User: The target is a bacterial putative Se/S carrier protein-like domain-containing protein.

Target sequence: MTGKPDYLIALFNSVSHVIRAERILNGQGIPHKIVPVPKHISSDCGVCIRFLPEYRDQIIQKLEGKTEIIEIREL

Starting nanobody, numbered sequentially: QVQLVESGGGLVQAGGSLRLSCAASGFGNSIVAMRWYRQAPGKEREWVAAIYSDGDPTYYADSVKGRFTISRDNAKNTVYLQMNSLKPEDTAVYYCNVYYSISSYYYRKYWGQGTQVTVSA

Backbone model:
Amino acid sequence: MTGKPDYLIALFNSVSHVIRAERILNGQGIPHKIVPVPKHISSDCGVCIRFLPEYRDQIIQKLEGKTEIIEIREL
Amino acid sequence: QVQLVESGGGLVQAGGSLRLSCAASGFGNSIVAMRWYRQAPGKEREWVAAIYSDGDPTYYADSVKGRFTISRDNAKNTVYLQMNSLKPEDTAVYYCNVYYSISSYYYRKYWGQGTQVTVSA
């Protein structure tokens, strides 16, 4: 049985990448939140950006070339 | 098994042109974006250009806008980078990169092995 996750997260290399991403997404009006990276995920950075799955494609494209996403996973 | 093969690199005079190709195989329909990065000696790898599968929107680093064009063969998972008005600072190993889905909700990157571009003054 597959269900949609409530949220996805985008992982980044550093806090400064996360902050840059937040500023861009805020300017575009894309709902998101900075949250701690879940304990089961190994990350170089302790925070990530949480968002609803419907915004995934917008987020990937709006951040391209501005702040690098490492990967996207379900929360 | 997935594979990315870059080609088209070489030696060219400043002001000249080169066309790079990146052929992707084994990804099926999972590719979200195909991208070019480059790495000059002693420098960090930097993003150059990207093309997305949905509608083929393109994006460029400021340093290459107006000189480089990324395009894609819709019948094949092959991306091209047309590089015009080349400068010595464009000298680098150019890497193809694919951003692809593993599942509906899990996306990752895959890197090619690179092709050398050398621009002589």

Expert: All structures and binding changes here come from a prediction model, not from measurement.

User: The first round combines binder substitutions Y52E, Y105S, Y107S and R108S. Y52, in CDR2, touches target I60, Q61 and E64. In CDR3, Y105 touches target K4, P5 and L8, Y107 touches R56 and I72, and R108 grazes E71. Tighter or looser predicted binding?

Expert: Much looser, with no reliable placement on the target. Removing three tyrosines probably costs considerable contact surface, but no single substitution can be blamed.

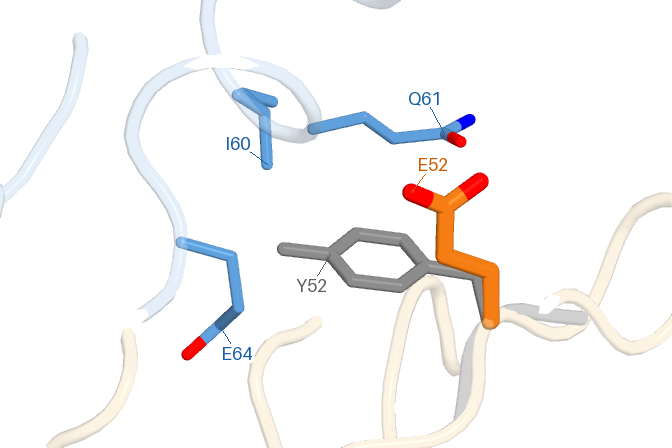
Y52E overlaid on the starting pose near target I60, Q61 and E64, with the old side chain gray, the new one orange and target residues blue. These views use one predicted model apiece and draw its polar contacts as dashes; the description keeps to bonds found in a majority of the models.

User: Y105K alone replaces the ring lying against target K4, P5 and L8. Which way does predicted binding move?

Expert: Downward. The lysine forms a salt bridge with target D6 and contacts L8 and E74, but leaves K4 and P5. The charge pair apparently cannot replace a ring's broad packing.

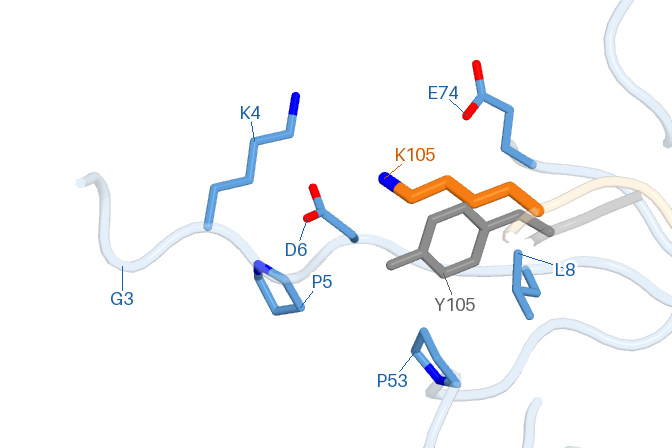
Y105K with target K4, P5, D6, L8 and E74.

User: Binder R35, in CDR1, forms salt bridges with target E64 and E68. Would R35A tighten or loosen the modelled grip?

Expert: Loosen it. Alanine hardly reaches E64, and binder W47 and A50 lose their contacts with that residue. Arginine probably both balances the acidic patch and organizes its neighbors.

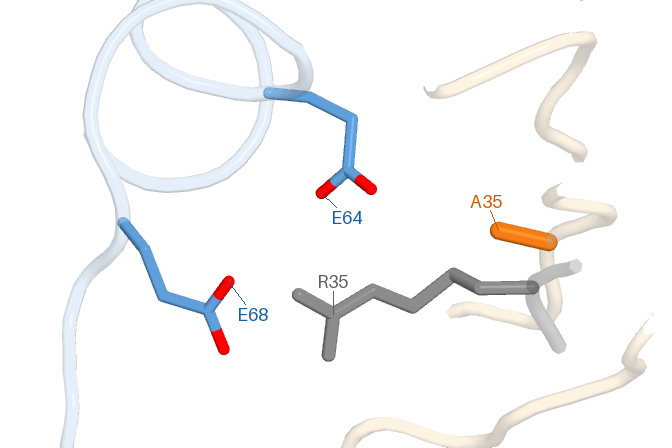
R35A with target E64 and E68.

User: Binder Y99, in CDR3, rests against target I60. Is Y99F bad news for predicted binding?

Expert: No, it's very good news, and this becomes the current lead. Phenylalanine contacts target I60, E71 and I72, although binder R35 loses its salt bridge to E68. Shedding the polar hydroxyl probably lets the ring settle among the isoleucines.

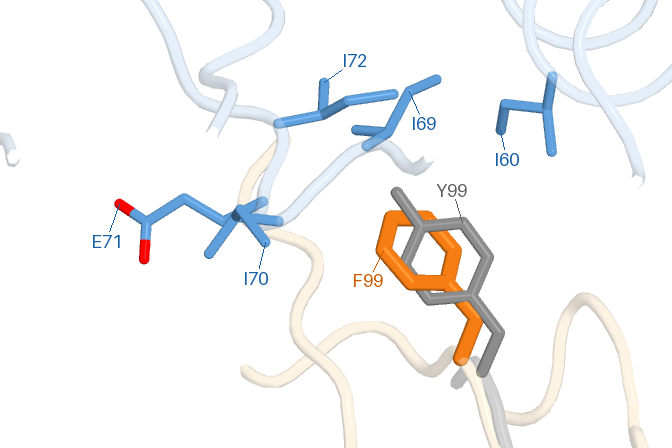
Y99F with target I60, I69, I70, E71 and I72.

User: Next come Y52E, P57S, F99H and Y105L. Binder Y52 hydrogen-bonds to target I60 and E64, P57 in CDR2 brushes Q61, F99 meets I60, E71 and I72, and Y105 now touches E74 too. Does the set hurt or help predicted binding?

Expert: It hurts badly, leaving no dependable pose. A glutamate beside target E64 and a polar histidine among isoleucines are both plausible causes.

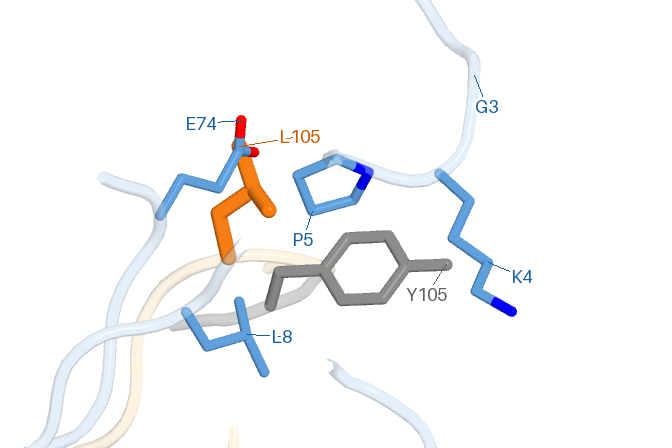
Y105L overlaid on the lead's pose near target K4, P5, L8 and E74.

User: Y105W enlarges the ring touching target K4, P5, L8 and E74. Is it predicted to bind more tightly than the current lead?

Expert: No, about as tightly, so Y105 stays. Tryptophan keeps those contacts and adds target P53. Either aromatic ring seems sufficient here.

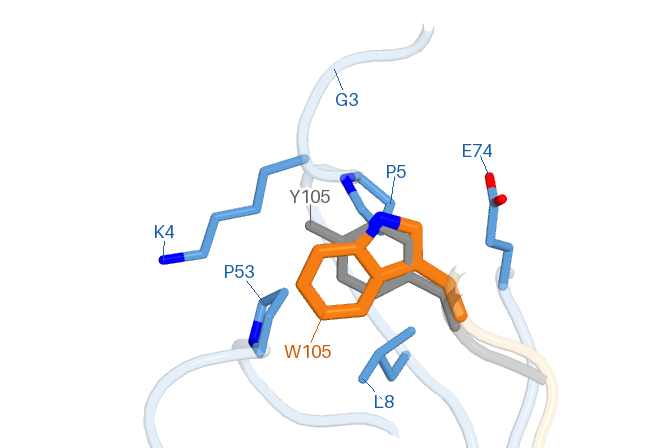
Y105W with target K4, P5, L8, P53 and E74.

User: Take R35Y, F99E, R108I and K109R together. Binder R35 pairs with target E64, F99 lies against I60 and I72, R108 touches E71, and K109 in CDR3 pairs with E68. Tighter or looser in the prediction?

Expert: Far looser, and the model finds no convincing complex. The set removes a salt bridge and puts a charge at a hydrophobic site, either of which could matter.

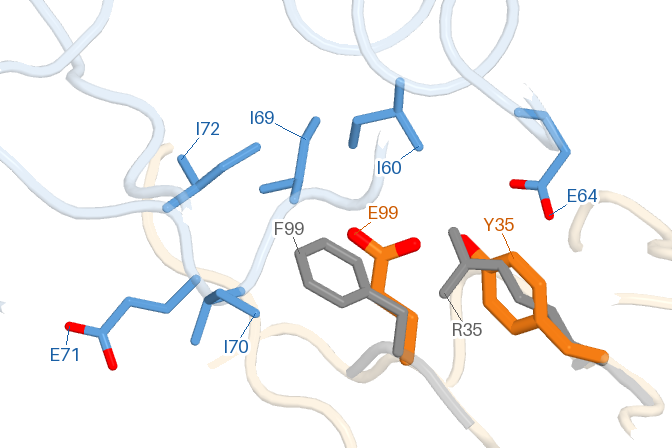
F99E and R35Y overlaid on the lead's pose near target I60, E64, I69 and I72.

User: R35Y by itself replaces the arginine paired with target E64. What is the direction of any predicted change?

Expert: Sharply downward. Tyrosine touches E64 but cannot form a salt bridge. Binder Y37 and K109 turn to that glutamate, while W47 and Y52 lose their hydrogen bonds to it. As with alanine, losing the positive charge seems to unsettle this network.

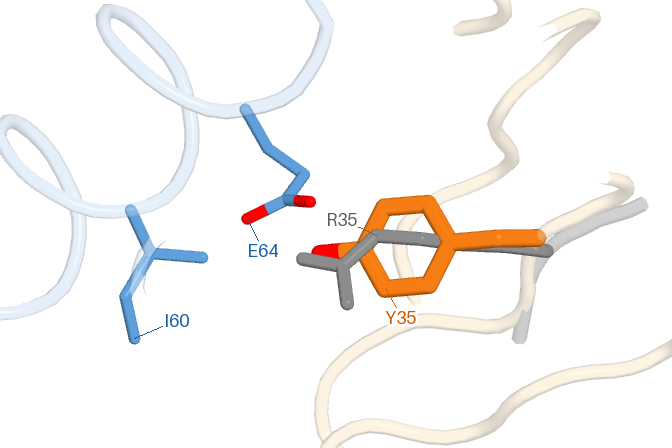
R35Y with target I60 and E64.

User: Binder Y106, in CDR3, lies against target E71 and R73 and hydrogen-bonds to R73. Would Y106K tighten or loosen the computed grip?

Expert: Loosen it. Lysine loses the E71 contact and the hydrogen bond, and brings its positive charge close to R73. Repulsion is a likely contributor.

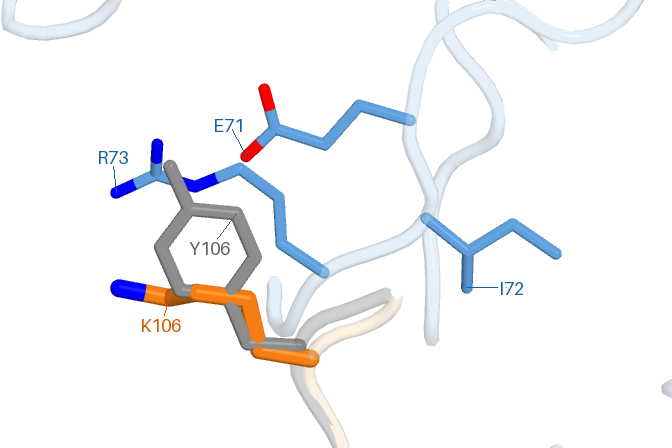
Y106K with target E71, I72 and R73.

User: Binder Y107 touches target R56 and I72, hydrogen-bonding to R56 and pairing backbones with I72. Is Y107V bad news for predicted binding?

Expert: Yes, very bad news. Valine keeps both packing contacts and the backbone pairing but loses the bond to R56, while binder F99 leaves I72 and R108 leaves E71. A short, branched side chain may shift the loop, though the contacts don't fully explain so large a drop.

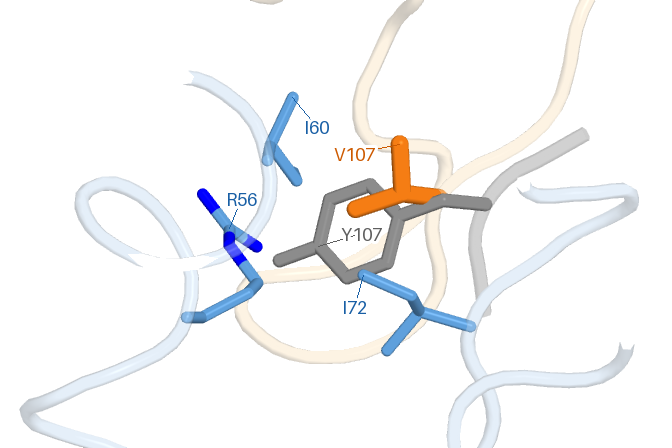
Y107V with target R56, I60 and I72.

User: Now Y52H, P57I, Y105N and Y106Q. Binder Y52 touches target I60, Q61 and E64, P57 skims Q61, Y105 covers K4, P5, L8 and E74, and Y106 meets E71 and R73. Does this hurt or help in the model?

Expert: It hurts. H52 loses the bond to target I60's backbone, I57 makes no lasting contact, and binder Y59 releases Q61. N105 and Q106 hydrogen-bond to target E74 and E71, but N105 leaves K4 and P5. The new polar contacts apparently don't repay the combined losses.

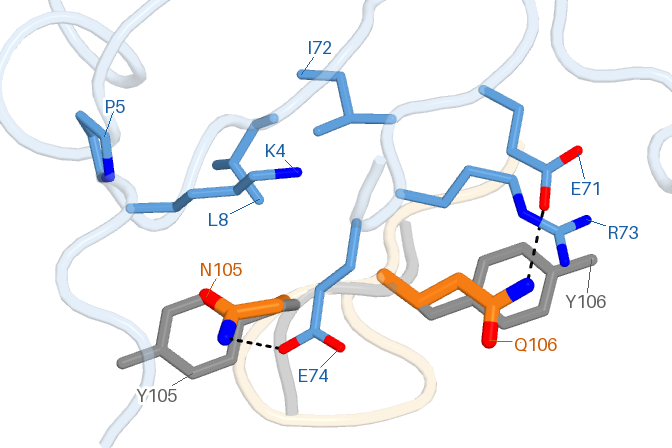
Y105N and Y106Q with target K4, P5, L8, E71, R73 and E74.

User: Y106L replaces the tyrosine on target E71 and R73. Is it expected to bind more tightly than the current lead?

Expert: No, about equally, and Y106 stays. Leucine touches both residues without the hydrogen bond. Given the lysine result, uncharged bulk seems to matter more than the ring or hydroxyl.

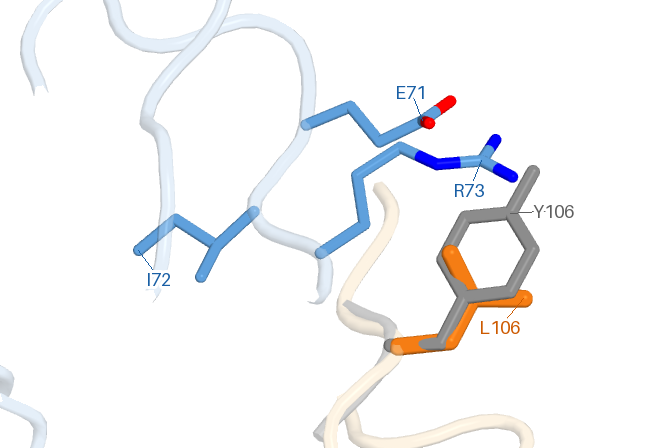
Y106L with target E71, I72 and R73.

User: Y107Q changes the residue that touches and hydrogen-bonds to target R56 and I72. Tighter or looser predicted binding?

Expert: Neither, really, so Y107 remains. Glutamine keeps the R56 packing and the backbone pairing with I72. The hydrogen bond to R56 thus looks dispensable, and its loss alone is unlikely to explain the valine result.

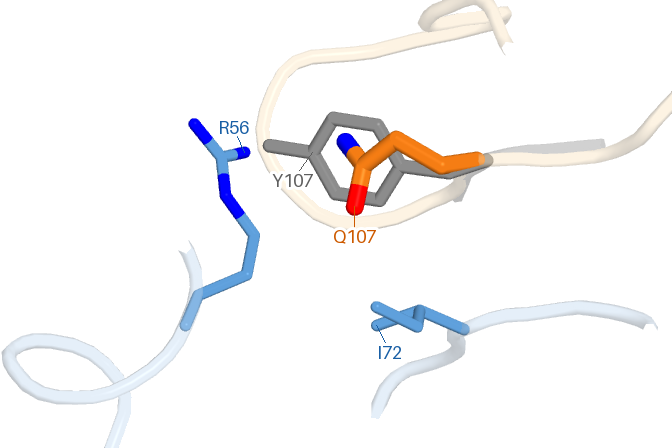
Y107Q with target R56 and I72.

User: For Y107R, replacing that same tyrosine beside target R56 and I72, which way does computed binding go?

Expert: Steeply downward, with no trustworthy pose. Since neutral glutamine is tolerated, a positive charge next to target R56 is the likely problem.

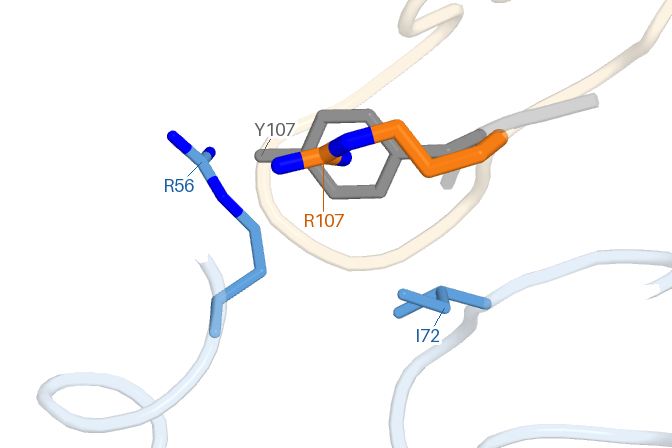
Y107R overlaid on the lead's pose near target R56 and I72.

User: Binder K109 touches target I70 and forms a salt bridge with E68. Would K109E tighten or loosen the predicted grip?

Expert: Tighten it, and it joins Y99F in the current lead. Glutamate still touches both residues and gains a backbone-to-backbone hydrogen bond with I70. Better pairing with the target's strand may outweigh the like charge near E68, but charge alone would suggest the opposite result.

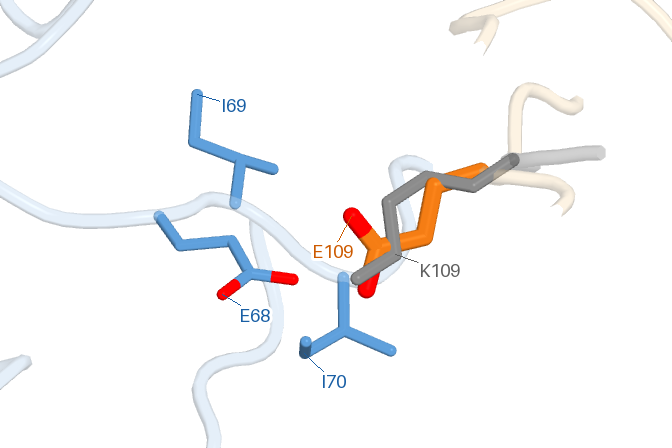
K109E with target E68, I69 and I70.

User: Binder I102, in CDR3, has no consistent target contact. Is I102L bad news for predicted binding?

Expert: No, neither good nor bad, and it is not kept. Leucine also stays clear of the target, which probably explains the indifference.

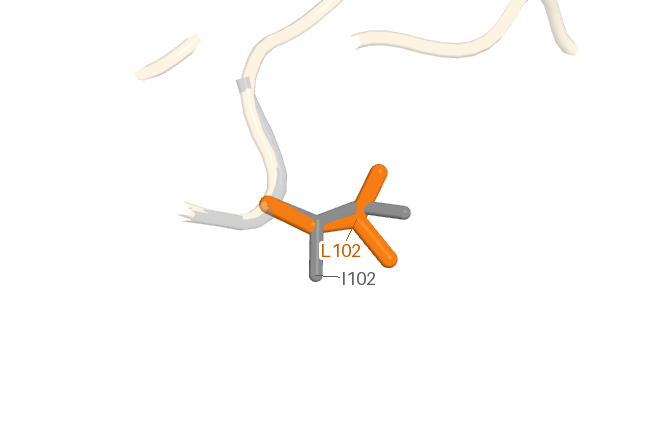
I102L, with no target residue near enough to draw.

User: Consider A50K, F99Y, Y105S and Y107V. Binder A50, in CDR2, touches target E64, F99 meets I60, I69, E71 and I72, Y105 covers K4, P5, L8 and E74, and Y107 meets R56 and I72. Does the combination hurt or help predicted binding?

Expert: It hurts greatly, and no credible pose emerges. It undoes the favorable Y99F and includes Y107V, which is costly alone, so the effects of A50K and Y105S stay unknown.

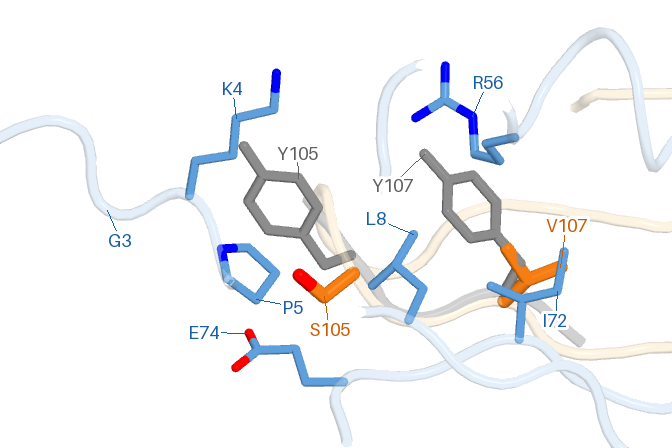
Y105S and Y107V overlaid on the lead's pose near target K4, P5, L8, R56, I72 and E74.

User: What about Y52D, Y59F, F99I and Y105G? Binder Y52 bonds to target I60 and E64, Y59 in CDR2 bonds to Q61, F99 sits among the isoleucines, and Y105 covers K4, P5, L8 and E74. Is this predicted to bind more tightly than the current lead?

Expert: No, far less tightly, without a reliable placement. Three rings and a hydroxyl disappear, and an acid replaces a partner of target E64. Any of these could contribute.

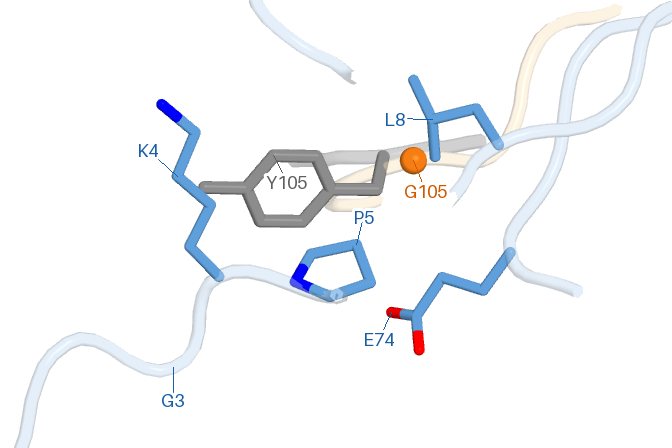
Y105G overlaid on the lead's pose near target K4, P5, L8 and E74.

User: A33V in CDR1, S53V in CDR2, and Y100R and S104E in CDR3 all replace binder residues without stable target contacts. Tighter or looser predicted binding?

Expert: Tighter, and all four enter the current lead. The backbone of E104 hydrogen-bonds to target R56, V33 just reaches E64, and V53 and R100 make no lasting contact. An acid near R56 or altered loop shapes might help, but the contacts explain little and no substitution is isolated.

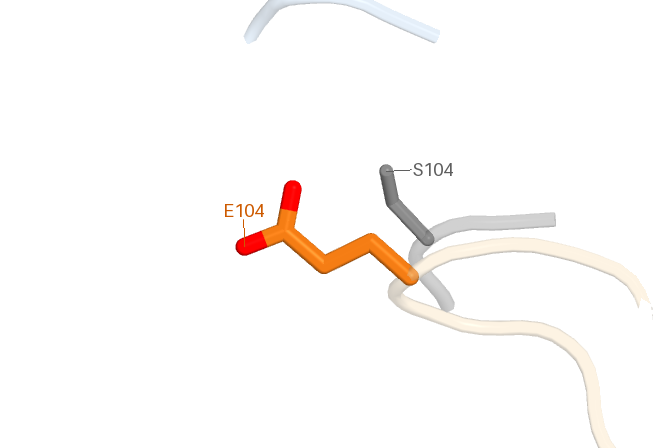
S104E, with no target residue near enough to draw.

User: Which design comes out best, and what does this target want?

Expert: The best carries A33V, S53V, Y99F, Y100R, S104E and K109E. It is predicted to bind far better than the start, with a confidently modelled interface.

Final sequence: QVQLVESGGGLVQAGGSLRLSCAASGFGNSIVVMRWYRQAPGKEREWVAAIYVDGDPTYYADSVKGRFTISRDNAKNTVYLQMNSLKPEDTAVYYCNVFRSISEYYYREYWGQGTQVTVSA

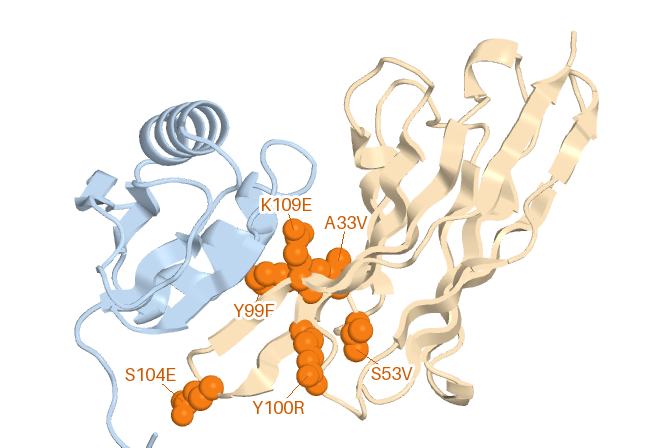
The final complex, with the target pale blue, the binder pale orange and the substituted side chains as orange spheres.

The predictions favor phenylalanine at binder position 99, against target I60, I69 and I72, and arginine at 35, paired with target E64. Binder W47, A50 and Y52 also surround E64, and Y59 bonds to Q61, though none of these is varied alone.

Along CDR3, they favor tyrosine or tryptophan at 105, over target K4, P5 and L8, and uncharged bulk such as tyrosine or leucine at 106. Position 107 accepts tyrosine or glutamine, and glutamate beats lysine at 109, with those two backbones pairing with target I72 and I70 respectively.

They disfavor removing R35, lysine at 105, valine at 107, and positive charges at 106 or 107, beside target R73 and R56. Every combination that replaces several interface rings at once is also predicted to weaken binding.